# A nanobody against a cadherin-like domain from Massilia

## The starting design and how it sat

The starting design was a nanobody (VHH) set against a dystroglycan-type cadherin-like domain-containing protein from Massilia. All structures and binding effects described here were predicted by computation, and none was measured.

Target sequence, possibly one domain of the protein: MSLGTFTKQPIEKLDYDVLYDDWLTPGDGLGVVKVTIDKPGLTSPRQNVSSSALKVWIAGGTDGVTYKVTVTAETDDGRIKQDEFKIKVKEY

Starting nanobody: EVQLVESGGGLVQPGRSLTLSCAASGFTFSDDPMGWYRQAPGKQRELVAAIYGGETDYADSVKGRFTISRDNAKNSIYLQMNSLRPEDTALYYCAAYSELLGRSYWGQGTQVTVSS

Structure prediction before any mutation:
Amino acid sequence: MSLGTFTKQPIEKLDYDVLYDDWLTPGDGLGVVKVTIDKPGLTSPRQNVSSSALKVWIAGGTDGVTYKVTVTAETDDGRIKQDEFKIKVKEY
Amino acid sequence: EVQLVESGGGLVQPGRSLTLSCAASGFTFSDDPMGWYRQAPGKQRELVAAIYGGETDYADSVKGRFTISRDNAKNSIYLQMNSLRPEDTALYYCAAYSELLGRSYWGQGTQVTVSS
Repeated sequence: MSLGTFTKQPIEKLDYDVLYDDWLTPGDGLGVVKVTIDKPGLTSPRQNVSSSALKVWIAGGTDGVTYKVTVTAETDDGRIKQDEFKIKVKEY
Repeated sequence: EVQLVESGGGLVQPGRSLTLSCAASGFTFSDDPMGWYRQAPGKQRELVAAIYGGETDYADSVKGRFTISRDNAKNSIYLQMNSLRPEDTALYYCAAYSELLGRSYWGQGTQVTVSS
């Protein structure tokens, strides 16, 4: 699922939340999370995972480049969900 | 230690072709994103081409002239540059993003100069 397109400047380090409350079943929780980025230059230096939410930190990127960030979450019960968002890097 | 080493730069005349190579060591980038950036004097670094899995992306200024490719057996990417123009003159950097480590790695660059 596409979660939208966000803009950041190259120097900024920002956090983006992905919420799973509406998707998770009772007694299940987030386990393994994988963050991928479709081009080099943007980084995800940190992810904070709770039972129902993921905080993805995004840093870097090159002016004029749009990156696709894909989040693949596997739950403790083995369910898998994939979501994506885009980061448009722009220097002002 | 992860290293990216570019080669193949040089001085060429406008309209000629050149192939850049980038060999990675210290980590295997099979399906990870890799790409080429360039930086001309006094300008900001810009993306030239990227490859991720089987998908490619190009800057508008190089579409139809440049082709990125990947050889996983050699842990390497290449940039075929055809119909070179003076504005392609730049230091060309190889870059890779490790999904496992969450980090981008950069080479030191190879100079391409397009001049009469």

Residues are numbered sequentially along each chain, without an antibody numbering scheme.

The binder sat around the target loop running from Asp38 to Pro45. Its Pro33, Leu47, Ala50 and Asp57 surrounded target Lys39, with Asp57 forming a salt bridge. Its Tyr37, Ala95 and Tyr97 lay against target Pro40, and Tyr37 also hydrogen-bonded to that proline's backbone and to target Tyr67. Binder Tyr52 hydrogen-bonded to target Thr36, binder Glu99 paired with target Lys34, and binder Ser104 hydrogen-bonded to the target backbone at Gly41 and Leu42.

Each candidate carried one edit to the current lead, the best design up to that point.

## CDR3 beside target Pro45

The first candidate carried G102R, in CDR3, and the predicted verdict was a large gain. Glycine had only grazed target Thr43, Ser44 and Pro45. Arginine lay against Pro45, and binder Tyr97 gained a hydrogen bond to the backbone of target Ser44. Replacing flexible glycine may have steadied CDR3 while adding contact surface. This candidate became the current lead.

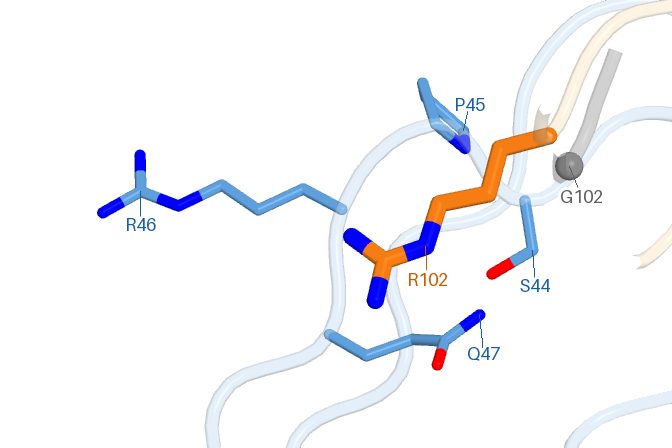
G102R, with the old residue in gray, the new one in orange, and target Ser44, Pro45, Arg46 and Gln47 in blue. Each close-up shows one of several predicted models, with close polar atoms joined by dashes; only those that persist from model to model count as bonds in the text.

## Around target Pro40 and Gly41

A95I, in CDR3, was worth a look because it greatly impaired predicted binding. Alanine had rested against target Pro40, whereas the isoleucine variant could not be placed reliably on the target. A space suited to a methyl group probably had no room for a branched side chain.

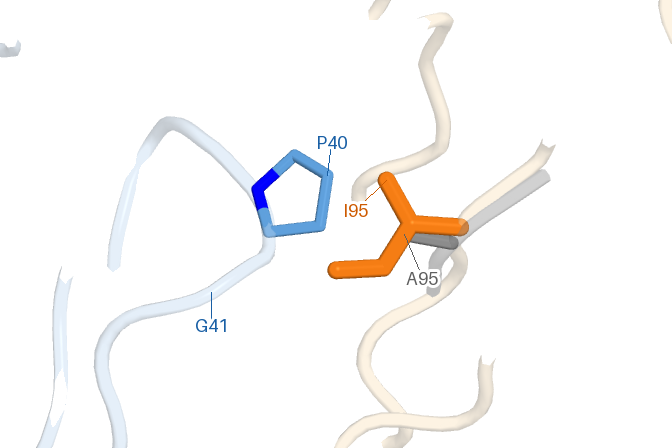
A95I beside target Pro40 and Gly41.

After G35F, in CDR1, the binder was predicted to hold the target far more loosely than the current lead did. Glycine had scarcely reached target Pro40, and phenylalanine left the binding arrangement uncertain. Sparse contact need not mean a cavity: the ring may have claimed space that the target loop needed.

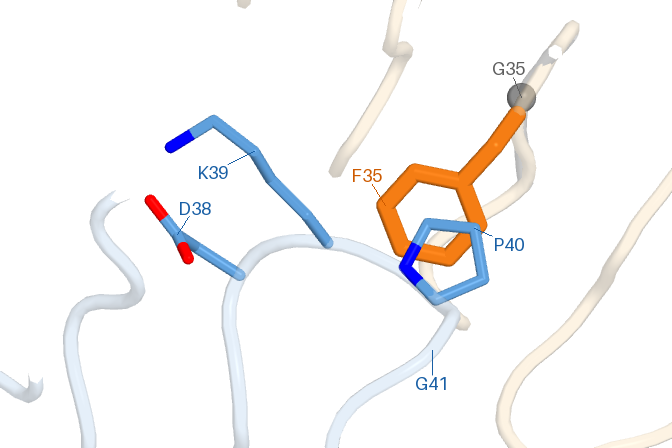
G35F laid onto the earlier design's pose, with target Asp38, Lys39, Pro40 and Gly41.

The binder with S104Y, in CDR3, was a far weaker predicted hit than the current lead. Serine had hydrogen-bonded to the backbone of target Gly41, but tyrosine gave no dependable model of the complex. Although tyrosine also has a hydroxyl, its ring probably held that group too far out to serve.

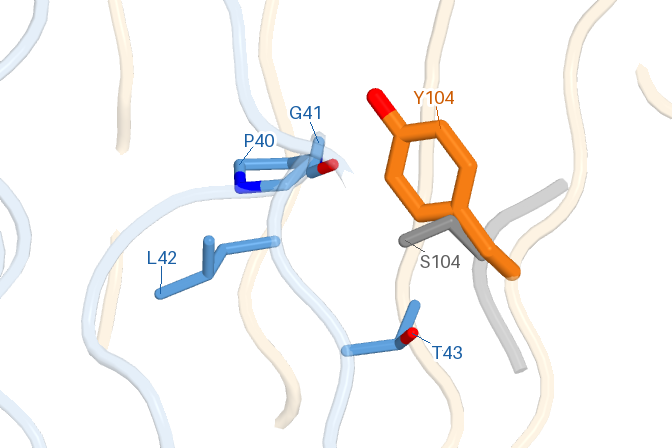
S104Y near target Pro40, Gly41, Leu42 and Thr43.

## CDR3 along the target loop and neighboring strand

R102A was expected to lower affinity. Arginine's contact with target Pro45 gave way to packing and a backbone-to-backbone hydrogen bond with target Ser44. Binder Tyr97 exchanged target Thr43 and Ser44 for Val35 and Thr36, and binder Ala50 lost target Lys39. The long side chain may therefore have helped position its neighbors.

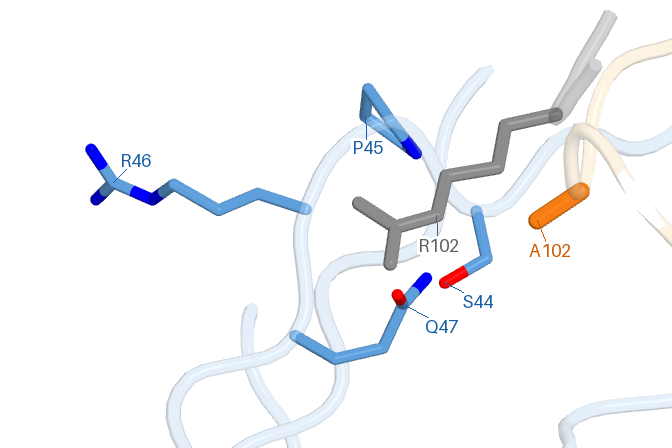
R102A with target Ser44, Pro45, Arg46 and Gln47.

Y97W, compared with the current lead, produced much looser modelled binding. Tryptophan kept tyrosine's packing against target Ile37, Pro40 and Thr43, but touched Ser44 without hydrogen-bonding to its backbone. Binder Arg102 also left target Pro45. The larger ring apparently could not replace a well-placed hydroxyl.

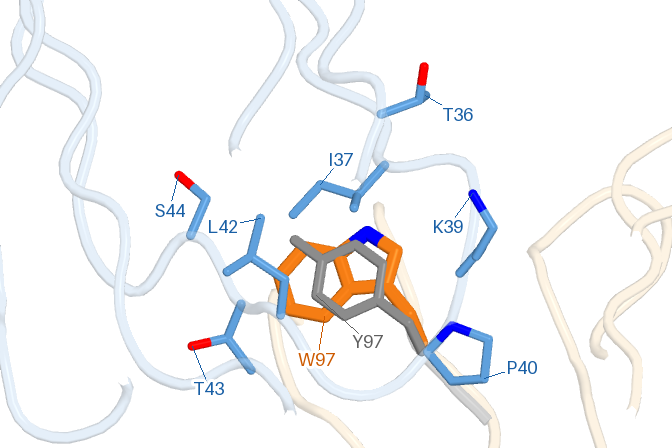
Y97W among target Thr36, Ile37, Lys39, Pro40, Leu42, Thr43 and Ser44.

For S104H, the predicted verdict was a large loss. Serine had bonded to the backbone of target Gly41, while the histidine variant found no convincing position on the target. As with tyrosine, polarity seemed insufficient, suggesting that the side chain also had to be short.

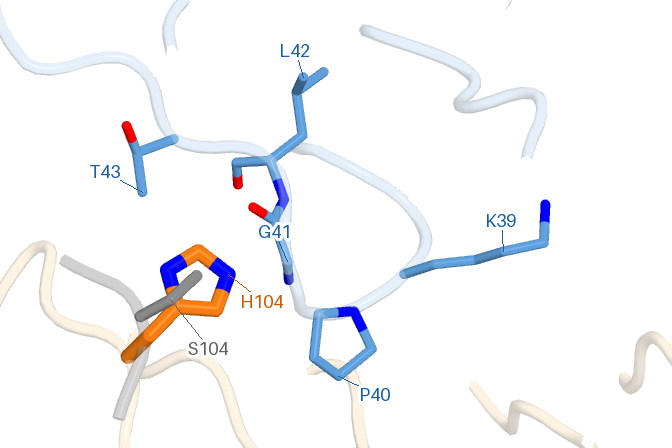
S104H beside target Lys39 through Thr43.

R102K deserved attention because it left predicted binding about where it was. Lysine lay against target Pro45 as arginine had, suggesting that either long, positively charged side chain could serve at this stage. The current lead kept arginine.

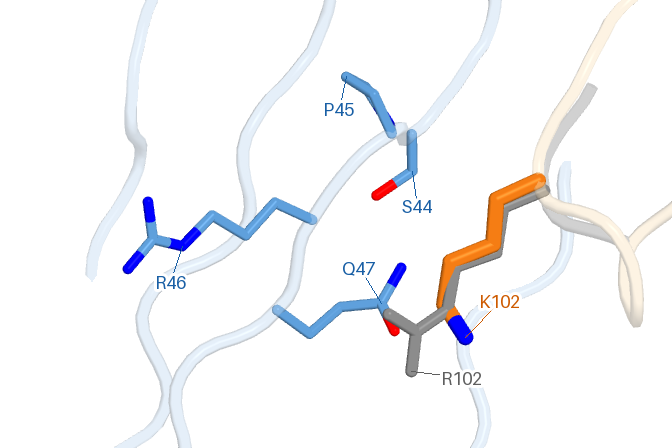
R102K near target Ser44, Pro45, Arg46 and Gln47.

After E99S, in CDR3, the binder was predicted to hold on more tightly than the current lead. In that lead, glutamate had touched target Thr36 but no longer showed its original salt bridge. Serine only brushed target Val35 and Thr36. Binder Pro33 gained contact with target Pro40, while binder Ser104 lost its bond to target Gly41. Removing an unpaired charge may have reduced the cost of shedding water on binding. The edit was carried forward.

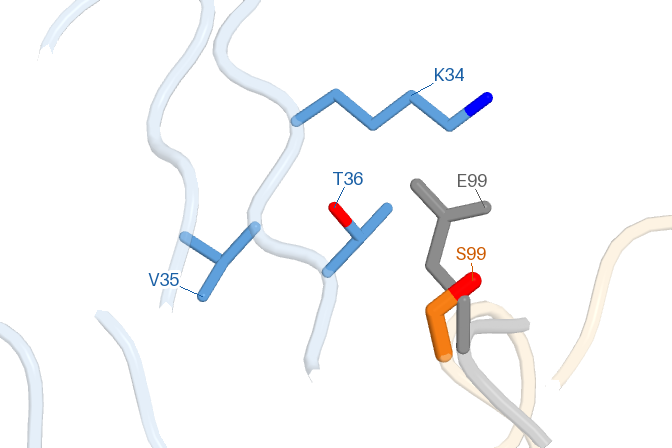
E99S alongside target Lys34, Val35 and Thr36.

## The surface facing target Lys39 and Pro40

The candidate with A50L, in CDR2, was a much weaker computed hit than the current lead. Leucine touched target Lys39, as alanine had, but binder Pro33, Tyr37 and Leu47 lost their respective contacts with target Pro40, Tyr67 and Val65. Binder Arg102 picked up target Val33, Ser44 and Gln47. Such widespread changes suggested that the extra bulk had shifted the whole binder.

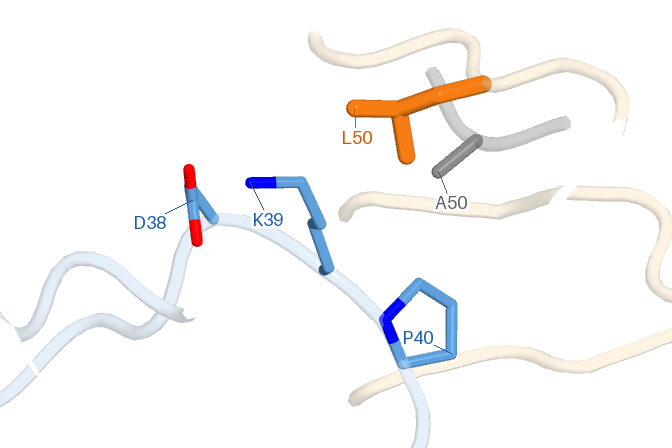
A50L with target Asp38, Lys39 and Pro40.

M34V, in CDR1, was expected to reduce affinity. Both residues made only marginal contact with target Pro40, but with valine, binder Pro33 lost its packing on that proline. This methionine usually points into a nanobody's core, so shortening it may have disturbed the support beneath CDR1.

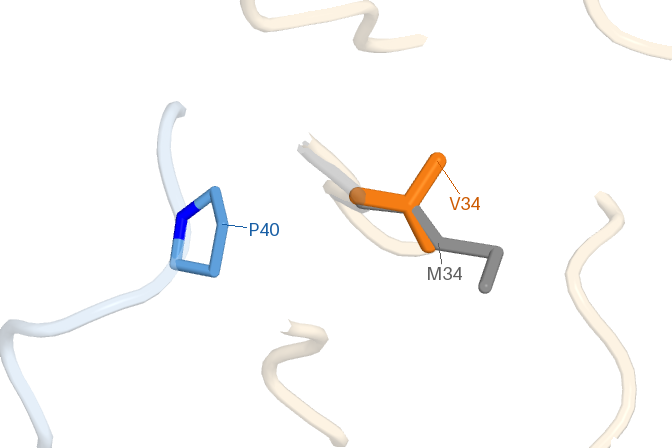
M34V near target Pro40.

A95Y, set against the current lead, gave far looser predicted binding. Alanine had fitted against target Pro40, and with tyrosine no trustworthy arrangement emerged. Together with the isoleucine result, this pointed to a size limit, whether the side chain was aliphatic or aromatic.

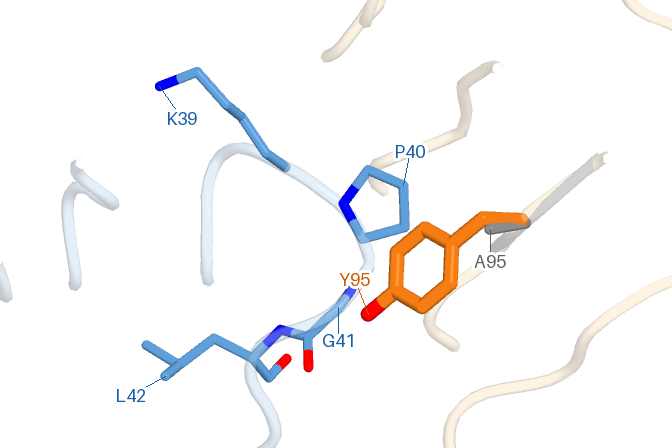
A95Y laid onto the earlier design's pose, with target Lys39, Pro40, Gly41 and Leu42.

## CDR3 opposite target Thr43 to Gln47

For R103A, the predicted verdict was a gain. Neither residue did more than skim target Thr43, and the changes came next door. Binder Arg102 gained packing against target Gln47, and binder Ser104 hydrogen-bonded to target Thr43 and the backbone of Leu42, although binder Pro33 lost target Pro40. Trimming a large, little-used side chain may have let its neighbors settle. This candidate became the current lead.

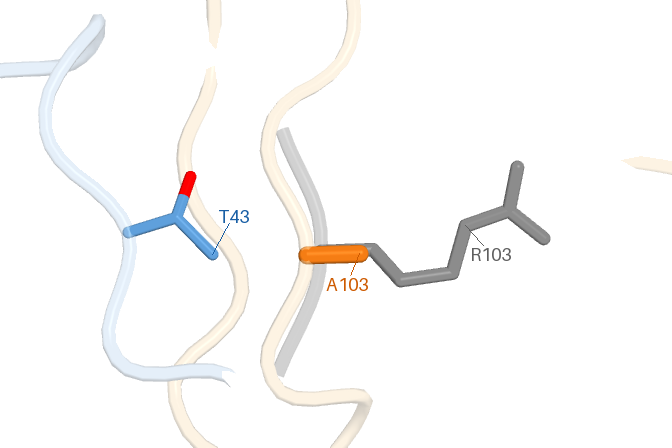
R103A beside target Thr43.

Y97F was instructive because it impaired modelled binding. The edit removed only a hydroxyl, and with it the hydrogen bond to the backbone of target Ser44. The ring stayed on target Ile37 but traded Thr43 for Pro40. Binder Arg102 lost target Pro45, and binder Ser104 rearranged its bonds. The hydroxyl seemed to help align this stretch of CDR3.

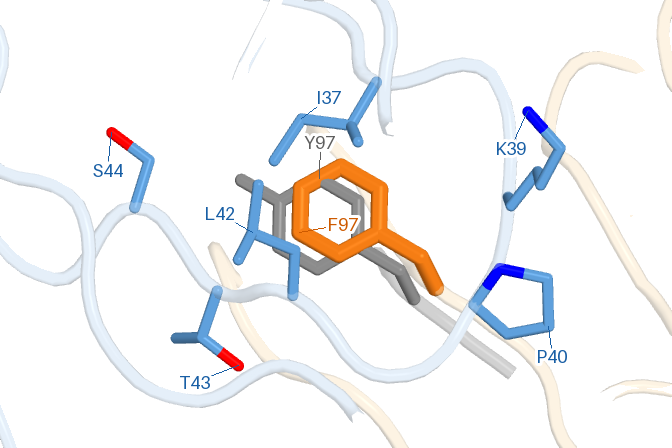
Y97F among target Ile37, Lys39, Pro40, Leu42, Thr43 and Ser44.

After R102W, the binder's predicted grip was looser than the current lead's. Arginine had packed against target Pro45 and Gln47 and hydrogen-bonded to the latter. Tryptophan touched target Val35, Ser44, Gln47 and Val56, with a backbone bond to Ser44. However, binder Tyr97 moved from target Thr43 and Ser44 to Val35 and Thr36, and binder Ser104 lost its bond to target Thr43. The new packing apparently did not repay those losses.

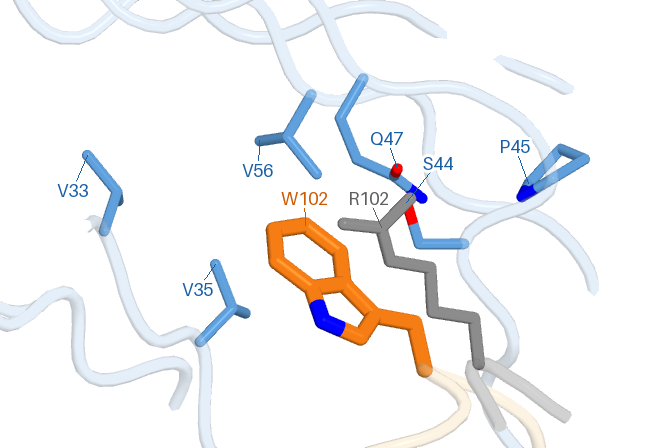
R102W with target Val33, Val35, Ser44, Pro45, Gln47 and Val56.

The binder with R102A, now made on the updated lead, was again a weaker predicted hit. Alanine gave up target Pro45 and Gln47 for packing and a backbone bond at Ser44, and binder Tyr97 shifted as it had with tryptophan. That a small and a large residue behaved alike suggested that arginine's flexible reach or charge mattered more than bulk.

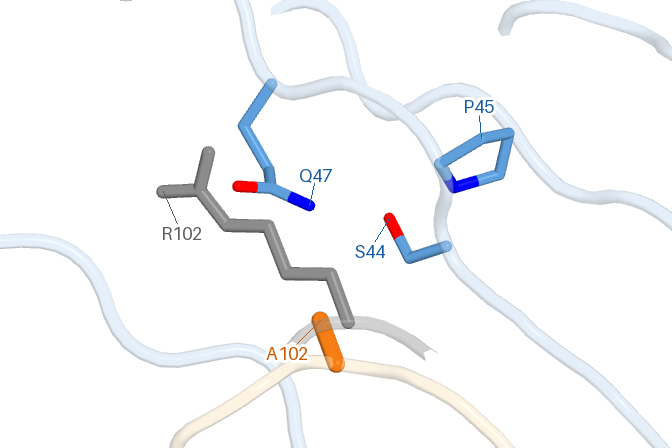
R102A near target Ser44, Pro45 and Gln47.

## CDR2 and the base of CDR3

D57G, in CDR2, was expected to lower affinity sharply. Aspartate had packed against target Lys39 and formed a salt bridge with it, while glycine made no lasting contact. Binder Tyr97 also lost its bond to target Ser44. Leaving a closely surrounded lysine without its countercharge was probably costly.

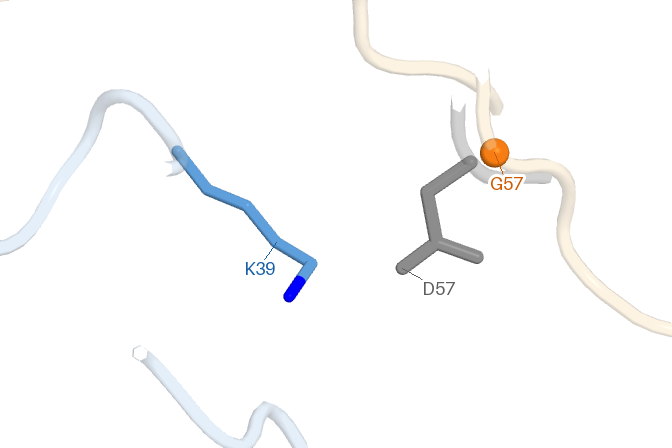
D57G opposite target Lys39.

A50W, compared with the current lead, produced far looser computed binding. Like alanine, tryptophan touched target Lys39, but binder Asp57 lost both its packing and its salt bridge there, and binder Tyr97 lost its bond to target Ser44. As with leucine, added bulk seemed to displace more valuable contacts.

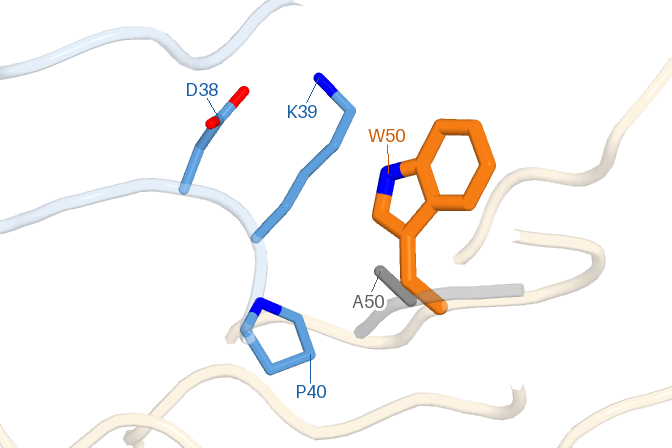
A50W beside target Asp38, Lys39 and Pro40.

For A96L, at the base of CDR3, the predicted verdict was a loss. Both residues hardly met target Pro40. Yet binder Arg102 lost its packing against target Gln47, and binder Ser104 lost its bonds to target Leu42 and Thr43. These were the contacts gained with R103A, so leucine may have acted indirectly by reshaping CDR3.

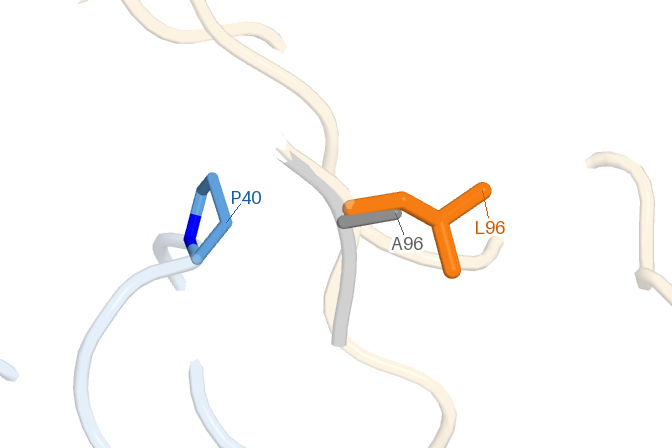
A96L near target Pro40.

## The whole interface

The best design combined G102R, E99S and R103A. It was predicted to bind far better than the starting design, and its interface was modelled with confidence.

Final nanobody: EVQLVESGGGLVQPGRSLTLSCAASGFTFSDDPMGWYRQAPGKQRELVAAIYGGETDYADSVKGRFTISRDNAKNSIYLQMNSLRPEDTALYYCAAYSSLLRASYWGQGTQVTVSS

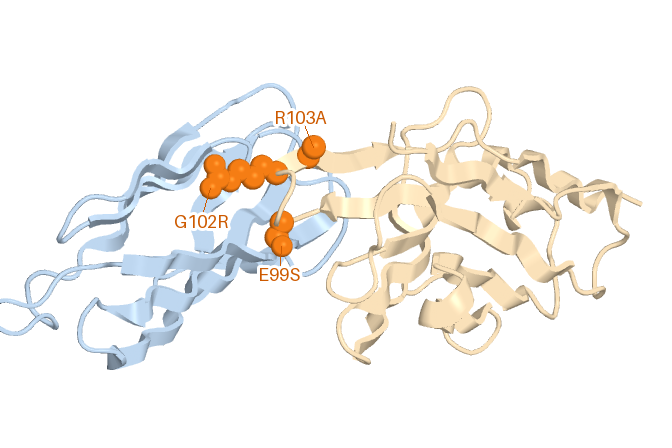
The final complex, with the target in pale blue, the binder in pale orange and side chains that differ from the start as orange spheres.

The predictions favored a binder that left room for target Lys39 and Pro40 and answered the lysine's charge. On the binder, that meant an acidic Asp57 and small residues at positions 35, 50 and 95, where every enlargement tried was heavily penalized. Binder Pro33, Tyr37, Leu47 and Tyr52 completed this surface, and Trp106 lay against target Gly41, although none of these was tested by an edit.

In CDR3, the predictions favored Tyr97 with its hydroxyl on the backbone of target Ser44, a short polar Ser104 beside target Leu42 and Thr43, and a long, positively charged residue at 102 against target Pro45. Small residues were preferred to the original charged ones at binder positions 99 and 103. The edits to avoid were rings at 104, other aromatics at 97, alanine or tryptophan at 102, and replacements such as M34V and A96L, which scarcely touched the target but appeared to unsettle the residues that did.